The target is competence protein ComFB from Cyanophyceae.

Target sequence: MSKKLLNLTLPIVLEEIENVLATYPKYPYQQAFSVSELRQDLVAYVLSRVPNKYAAVEETEPFVYQMGSSVYSSKQMLDIENCIHIGIQDILHVYHQTASRLARSLSTSHLAS

Starting minibinder sequence: MIKSEEYENMTLKELIRELLKEAREKNPEAAEKAQDYFDKKVKEEGESNKLLFLIFMIIMDILEN

Structure prediction before any mutation:
Amino acid sequence: MSKKLLNLTLPIVLEEIENVLATYPKYPYQQAFSVSELRQDLVAYVLSRVPNKYAAVEETEPFVYQMGSSVYSSKQMLDIENCIHIGIQDILHVYHQTASRLARSLSTSHLAS
Amino acid sequence: MIKSEEYENMTLKELIRELLKEAREKNPEAAEKAQDYFDKKVKEEGESNKLLFLIFMIIMDILEN
Repeated sequence: MSKKLLNLTLPIVLEEIENVLATYPKYPYQQAFSVSELRQDLVAYVLSRVPNKYAAVEETEPFVYQMGSSVYSSKQMLDIENCIHIGIQDILHVYHQTASRLARSLSTSHLAS
Repeated sequence: MIKSEEYENMTLKELIRELLKEAREKNPEAAEKAQDYFDKKVKEEGESNKLLFLIFMIIMDILEN
């Protein structure tokens, strides 16, 4: 009989990302993070920078509620929220820089033979 | 960056179309090259939300500069 390891942080972070994004304008923010690749970048960004919580559960038994209390304190949830805000800005900055470089490249490409 | 409530009610494709009209007025050569790039990438890879977002960001860069 073996157990499986569950990351309890992932569903919490996914929900909190939705809650935080809902406070942003649709363009460019919500639309950008509706793109699967950017969403995955944001999830990885946050999971790499916050404490992760795990549970080991029996593989042969149905998962039952073990979460009566919150996994994180109020302060920890604020830290996760702030991390999400920073991640949104950092990831969009990278894509904005990519778009700017590409736009300038397109403007000079007519000079190439 | 576009924050108009009018633009918030559009799909991404509709928004790209409207912003491209504005970009053609400001810098027709840059707008034509952005359109050509988009058409090329759609032909090579197919249309994707990532590509639509990238072209949106390119158009916004044209409008801001």

All structures and binding outcomes described here are computed predictions, not measurements.

## Mutant 1: Ile55, Asp61 and Glu64

With methionine in place of binder Ile55, glutamate in place of Asp61 and serine in place of Glu64, all in helix 4, predicted binding weakens relative to the reference, the best design so far and initially the starting sequence. The longer acid at position 61 hydrogen bonds to target His96 instead of Ser100, while positions 55 and 64 have little or no contact before or after. Elsewhere, binder Glu8 and Met10 lose hydrogen bonds to target Lys26, which may contribute to the decline.

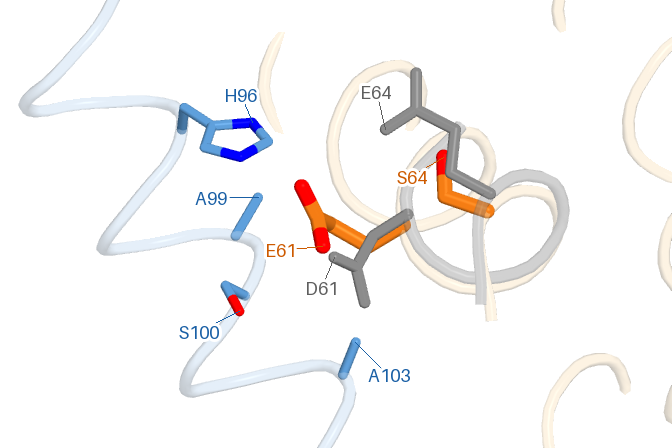
Glutamate for Asp61 and serine for Glu64, with old side chains gray, new ones orange, and target His96, Ala99, Ser100 and Ala103 blue. Here and below, any dashes link polar atoms that lie close in one sampled model; the description keeps to bonds found in a majority of the models.

## Mutant 2: Lys50 and Leu54

With arginine in place of Lys50 and tyrosine in place of Leu54 in binder helix 4, modelled binding is weaker than in the reference. Arginine keeps the salt bridge to target Glu37 but loses lysine's packing against Val35 and Glu37. Tyrosine lies against target Tyr95 and Thr98, whereas leucine meets Ala99 and Leu102. Either change in packing could be responsible.

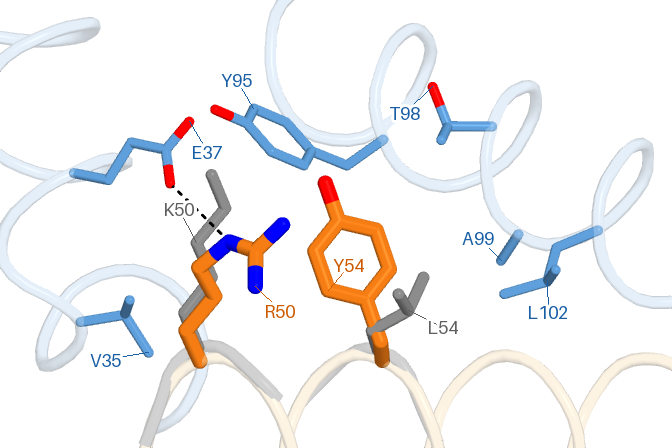
Arginine for Lys50 and tyrosine for Leu54, near target Val35, Glu37, Tyr95 and Leu102.

## Mutant 3: Lys50 and Ile58

Calculations indicate that arginine in place of binder Lys50, with tryptophan in place of Ile58, strongly disfavors complex formation. The binder cannot be placed reliably, so its new contacts are unknown. Ile58 normally fits against Ala99, Leu102 and Ala103 on a target helix, where the large indole ring plausibly lacks room.

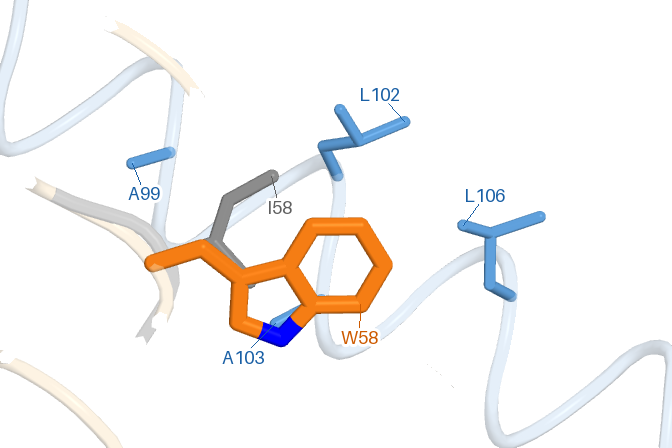
Tryptophan for Ile58, with target Ala99, Leu102, Ala103 and Leu106.

## Mutant 4: Lys33, Met57 and Asp61

A binder with arginine in place of Lys33, leucine in place of Met57 and alanine in place of Asp61 is expected to bind more tightly, and becomes the reference. In helix 3, Arg33 retains contact with target Leu106 and adds hydrogen bonds to that residue's backbone and to Ser109, as suits a side chain rich in donors. Position 57 moves from target His96 to the more hydrophobic Tyr95 and Ala99, while Ala61 gives up the hydrogen bond to target Ser100. The share of each mutation is unresolved.

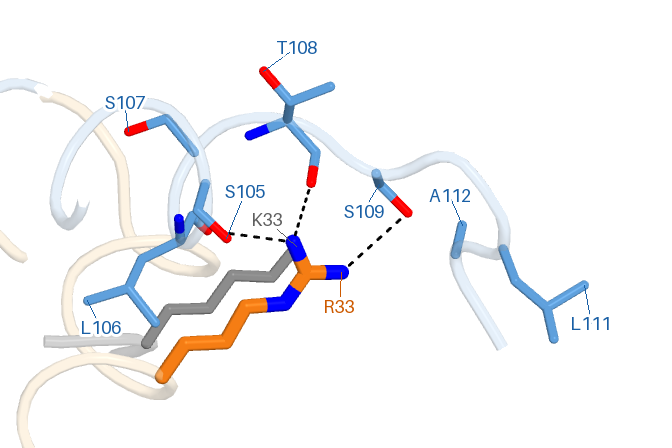
Arginine for Lys33, beside target Leu106, Ser107 and Ser109.

## Mutant 5: Leu12, Phe53 and Ile58

The design with phenylalanine in place of Leu12 and valine in place of both Phe53 and Ile58 is predicted to be a much weaker binder. Phe53 occupies a hydrophobic pocket formed by target Ala32, Leu38, Leu92 and Tyr95, of which valine reaches only Ala32. Positions 12 and 58 keep their packing partners, but position 12 loses its backbone hydrogen bond to target Tyr27, and bonds to target Lys26 also disappear. The underfilled pocket and loosened target loop probably both matter.

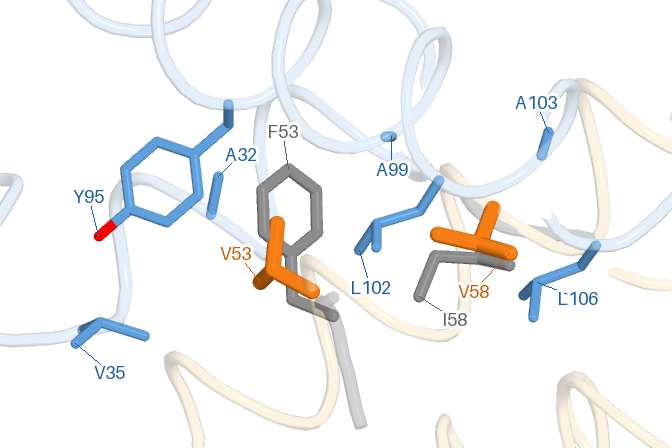
Valine for Phe53 and Ile58, with target Ala32, Tyr95, Ala99 and Leu102.

## Mutant 6: Glu8, Leu12 and Leu57

For the mutant with glycine in place of Glu8, valine in place of Leu12 and phenylalanine in place of Leu57, computed binding strength falls sharply. The binder shifts, with Phe57 entering the pocket and Phe53 moving toward target Val35 and Glu37. Binder positions 8, 10 and 12 lose their hydrogen bonds to target Lys26 and Tyr27, suggesting that a filled pocket cannot make up for releasing this loop.

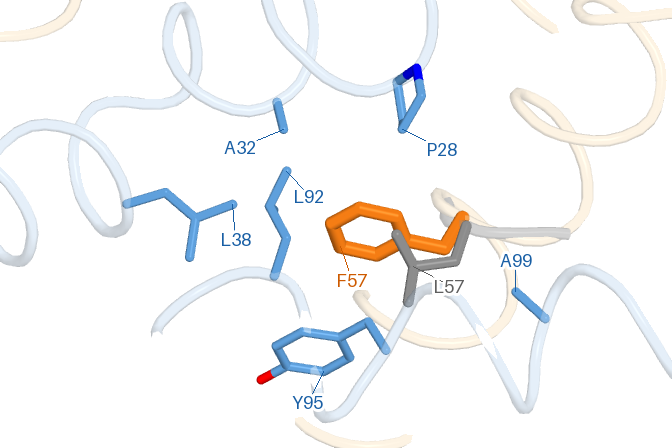
Phenylalanine for Leu57 near target Ala32, Leu38, Leu92 and Tyr95, with the old binder overlaid on the new pose.

## Mutant 7: Leu15 and Phe53

With isoleucine in place of binder Leu15 and valine in place of Phe53, the predicted association is far weaker than in the reference. No dependable arrangement of the complex emerges. In the reference, Leu15 in helix 2 rests against target Tyr27 and Phe53 fills the pocket, so the mutations may disturb two patches at once.

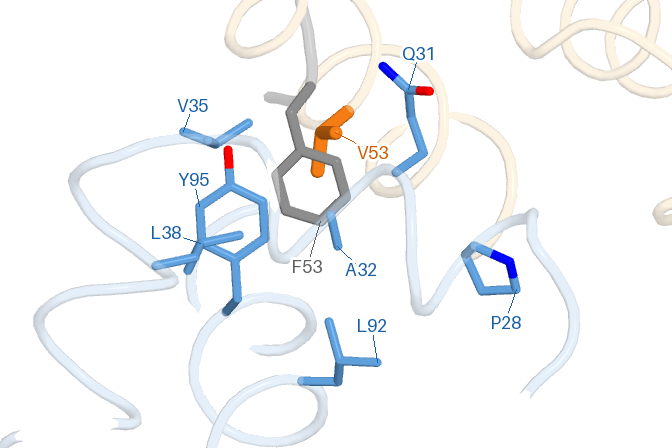
Valine for Phe53, with target Ala32, Leu38, Leu92 and Tyr95.

## Mutant 8: Leu12 and Ala61

In the calculations, tyrosine in place of binder Leu12 and methionine in place of Ala61 strongly disfavor the complex. Methionine gains packing against target His96, Ala99 and Ser100. Tyrosine still meets target Tyr27 and Gln31, but the backbone hydrogen bond to Tyr27 is lost, along with bonds from binder Glu8 and Met10 to target Lys26. The resemblance to mutant 5 suggests that an aromatic ring at position 12 unsettles the pairing with this loop, although neither mutant isolates it.

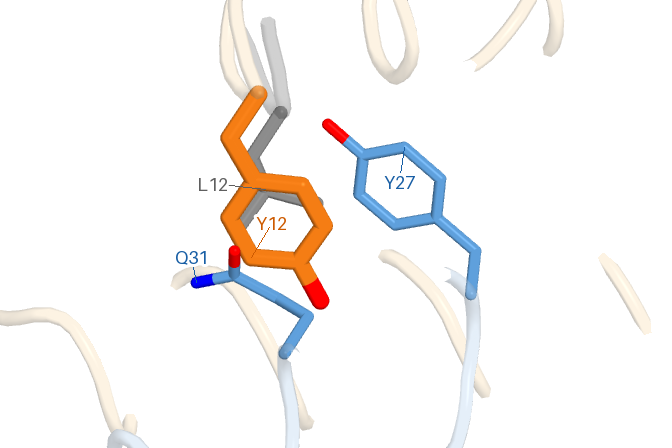
Tyrosine for Leu12, beside target Tyr27 and Gln31.

## Mutant 9: Ser4 and Tyr7

The mutant with glutamine in place of Ser4 and methionine in place of Tyr7, both in helix 1, is expected to bind more tightly and is carried forward as the reference. Serine makes no lasting contact, whereas the longer glutamine hydrogen bonds to the backbone of target Tyr27. Methionine preserves packing against that residue, and binder Phe56 now joins in. Fuller engagement of target Tyr27 may explain the pair's benefit.

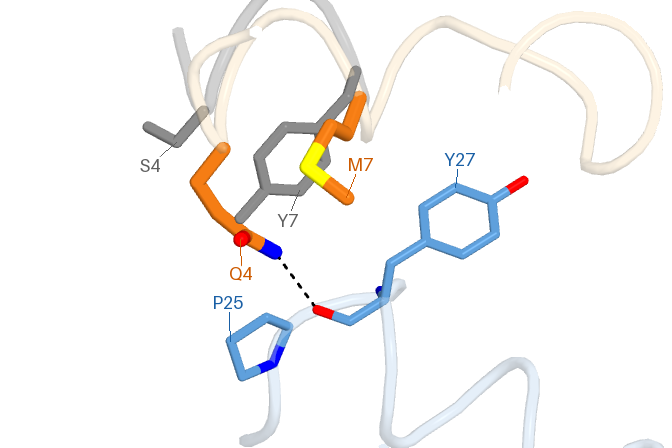
Glutamine for Ser4 and methionine for Tyr7, near target Pro25 and Tyr27.

## Mutant 10: Glu8, Lys50 and Phe53

Threonine in place of binder Glu8, arginine in place of Lys50 and glycine in place of Phe53 give a much weaker predicted binder. Thr8 hydrogen bonds to target Lys26 through its backbone, and Arg50 maintains the salt bridge to target Glu37. Glycine, however, has no side chain to fill the pocket. That vacancy is the likeliest cause, and new backbone hydrogen bonds to target Tyr95 do not appear to offset it.

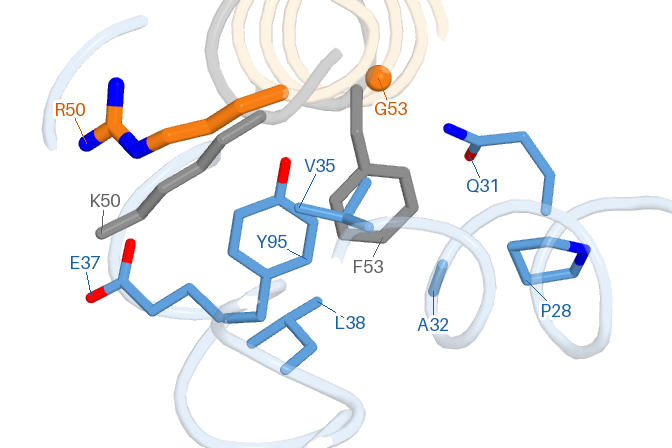
Arginine for Lys50 and glycine for Phe53, with target Ala32, Glu37, Leu38 and Tyr95.

## Mutant 11: Ala30, Lys50 and Phe53

With glutamate in place of binder Ala30, histidine in place of Lys50 and methionine in place of Phe53, modelled binding strength drops steeply. Glu30 in helix 3 adds a hydrogen bond to target Ser107, and His50 adds one to target Tyr95, but the salt bridge to Glu37 is gone. Met53 lies against target Pro28, Gln31 and Ala32, leaving Leu38, Leu92 and Tyr95. Hydrophobicity alone may therefore be insufficient at position 53.

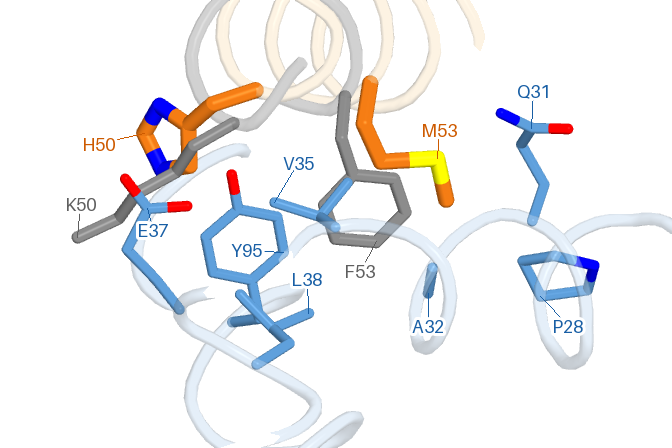
Methionine for Phe53 and histidine for Lys50, near target Pro28, Ala32, Glu37 and Tyr95.

## Mutant 12: Phe53 and Leu57

In the mutant with glutamine in place of Phe53 and tryptophan in place of Leu57, computed binding is weaker than in the reference. The polar glutamine loses target Leu38 and Leu92, while tryptophan spreads across target Pro28, Leu92, Tyr95 and His96. Its ring may partly replace the missing one, which would explain a milder decline than in the other mutants lacking Phe53.

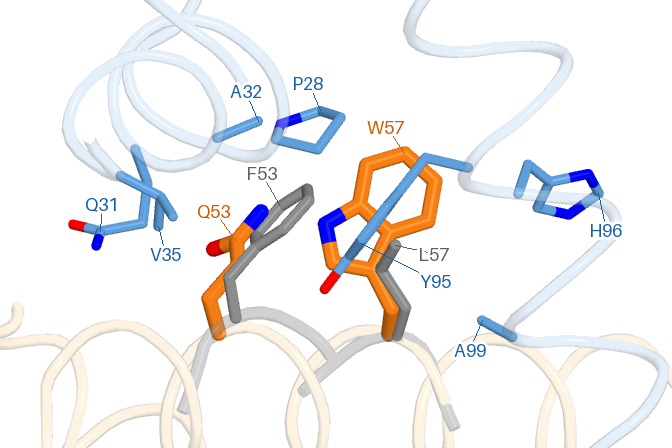
Glutamine for Phe53 and tryptophan for Leu57, with target Pro28, Ala32, Tyr95 and His96.

## Mutant 13: Asn49 and Phe56

Calculations indicate that aspartate in place of Asn49 and methionine in place of Phe56, in binder helix 4, favor complex formation, and this mutant becomes the reference. Position 49 still only grazes target Val35, and methionine meets target Tyr27 and Pro28 just as phenylalanine does. Binder Leu54 loses contact with target Ala99. These contacts do not explain the gain.

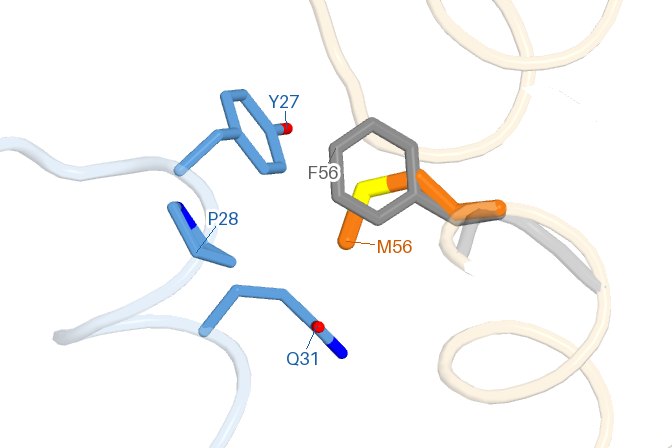
Methionine for Phe56, beside target Tyr27, Pro28 and Gln31.

## Mutant 14: Glu29 and Asp36

A binder with lysine in place of Glu29 and glutamate in place of Asp36 is expected to bind about as tightly as the reference, which is retained. Neither helix 3 position engages the target consistently before or after, which probably explains why even a charge reversal is tolerated. Binder Leu57 loses contact with target Ala99 at no evident cost.

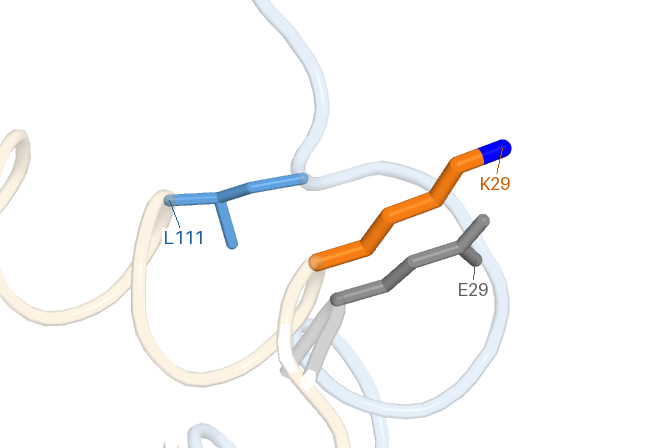
Lysine for Glu29, with target Leu111.

## Mutant 15: Asn9 and Gln35

The design with lysine in place of both Asn9 and Gln35 is predicted to be a roughly equal binder, and the reference stands. These positions, in helices 1 and 3, make no persistent target contact in either form, so the added charges appear to find no partner.

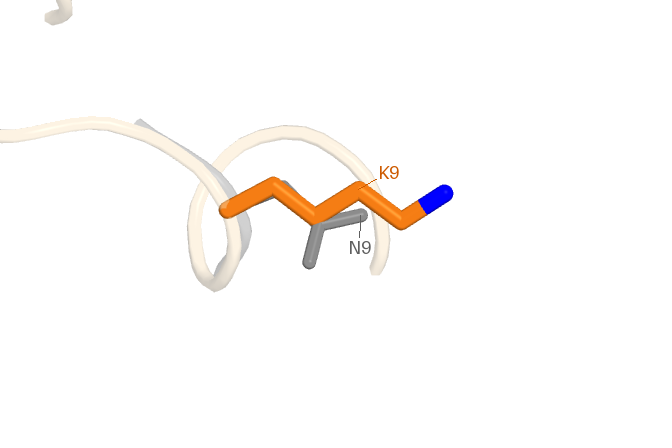
Lysine for Asn9, with no target residue near enough to draw.

## Mutant 16: Leu54 and Leu57

With methionine in place of binder Leu54 and alanine in place of Leu57, predicted binding strength decreases greatly. Methionine extends the contacts of position 54 from target Tyr95 to Thr98 and Ala99. Alanine loses target Tyr95 and only brushes Ala99. A gap left at position 57 is the more plausible cause, although the mutations are not separated.

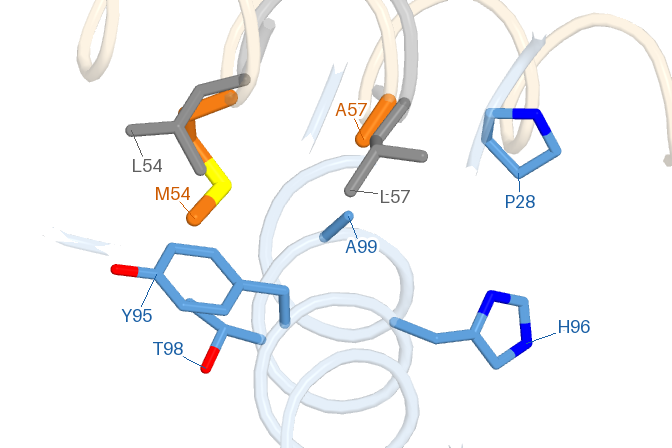
Methionine for Leu54 and alanine for Leu57, near target Tyr95, Thr98 and Ala99.

## Mutant 17: Gln35, Leu54 and Ile59

With lysine in place of binder Gln35, glutamate in place of Leu54 and leucine in place of Ile59, modelled binding is about as strong as in the reference, and the mutations are not kept. Positions 35 and 59 remain outside the interface. Glutamate retains only a glancing contact with target Tyr95, suggesting that leucine's packing there contributes little.

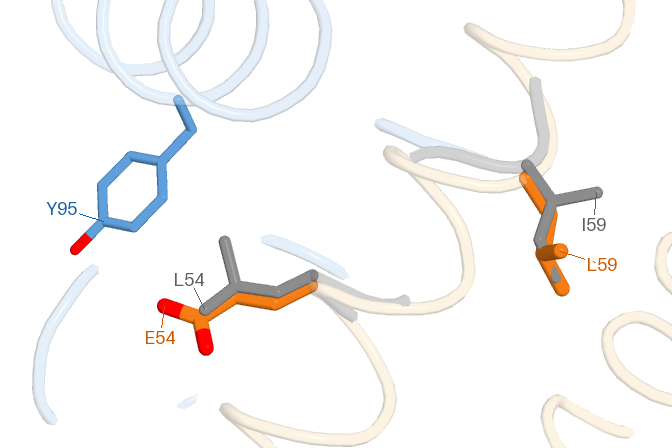
Glutamate for Leu54 and leucine for Ile59, with target Tyr95.

## Mutant 18: Glu29 and Leu54

In the calculations, lysine in place of binder Glu29 and glutamate in place of Leu54 are roughly neutral toward complex formation, leaving the reference unchanged. Lys29 finds no regular partner, and Glu54 again only skims target Tyr95. This supports the inference that position 54 need not be hydrophobic.

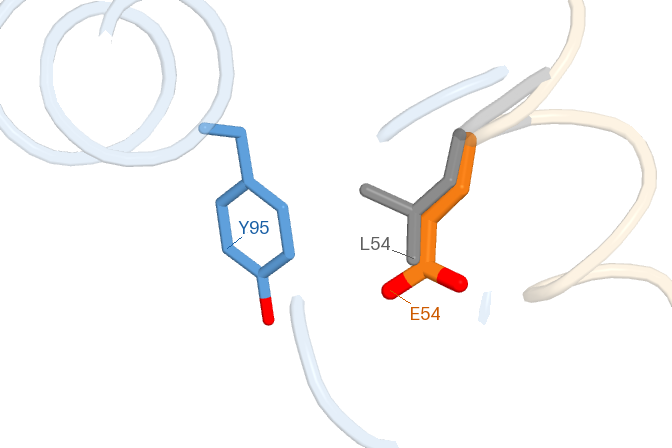
Glutamate for Leu54, beside target Tyr95.

## The resulting design and the target's preferences

The best design is mutant 13, which carries Gln4, Met7, Arg33, Asp49, Met56, Leu57 and Ala61 as changes from the start. It is predicted to bind far better than the starting design, and its interface is modelled with confidence.

Final sequence: MIKQEEMENMTLKELIRELLKEAREKNPEAAERAQDYFDKKVKEEGESDKLLFLIMLIIMAILEN

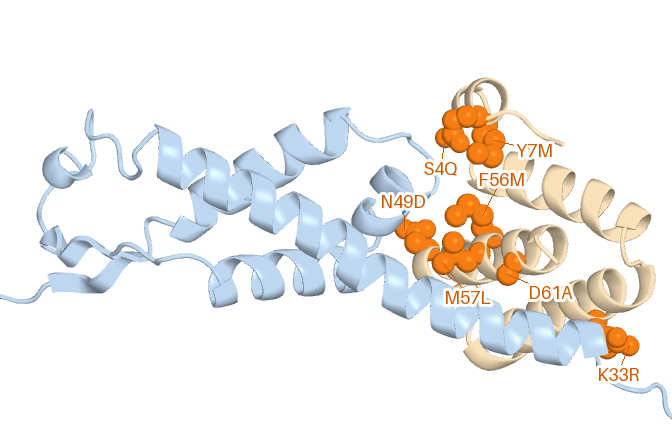
The whole final complex, with the target pale blue, the binder pale orange and side chains that differ from the start as orange spheres.

The predictions favor a hydrophobic face on binder helix 4, centered on phenylalanine at position 53 in the pocket of target Ala32, Leu38, Leu92 and Tyr95. Medium-sized aliphatic side chains continue this face, with Leu57 against target Tyr95 and Ala99, and Ile58 against target Ala99, Leu102 and Ala103. At its edge, lysine at position 50 supplies both packing and a salt bridge to target Glu37.

The favored designs also hold the target's Lys26 and Tyr27 loop through hydrogen bonds from binder Gln4, Glu8 and the backbones of Met10 and Leu12. Nonaromatic hydrophobic side chains at binder positions 7, 12, 15 and 56 surround target Tyr27. Farther along the interface, arginine at position 33 hydrogen bonds to the backbone of target Leu106. Binder positions 9, 29, 35, 36 and 59 appear tolerant of the mutations tried, and position 54 accepts glutamate.

The predictions argue against replacing binder Phe53, Lys50 or Leu12, placing alanine or an aromatic residue at position 57, introducing tryptophan at 58, or using a long side chain at 61. Because every mutant combines mutations, these preferences are inferences. Added contacts often accompany weaker predicted binding when the pocket or the loop is disturbed, so preserving those two sites appears to come first.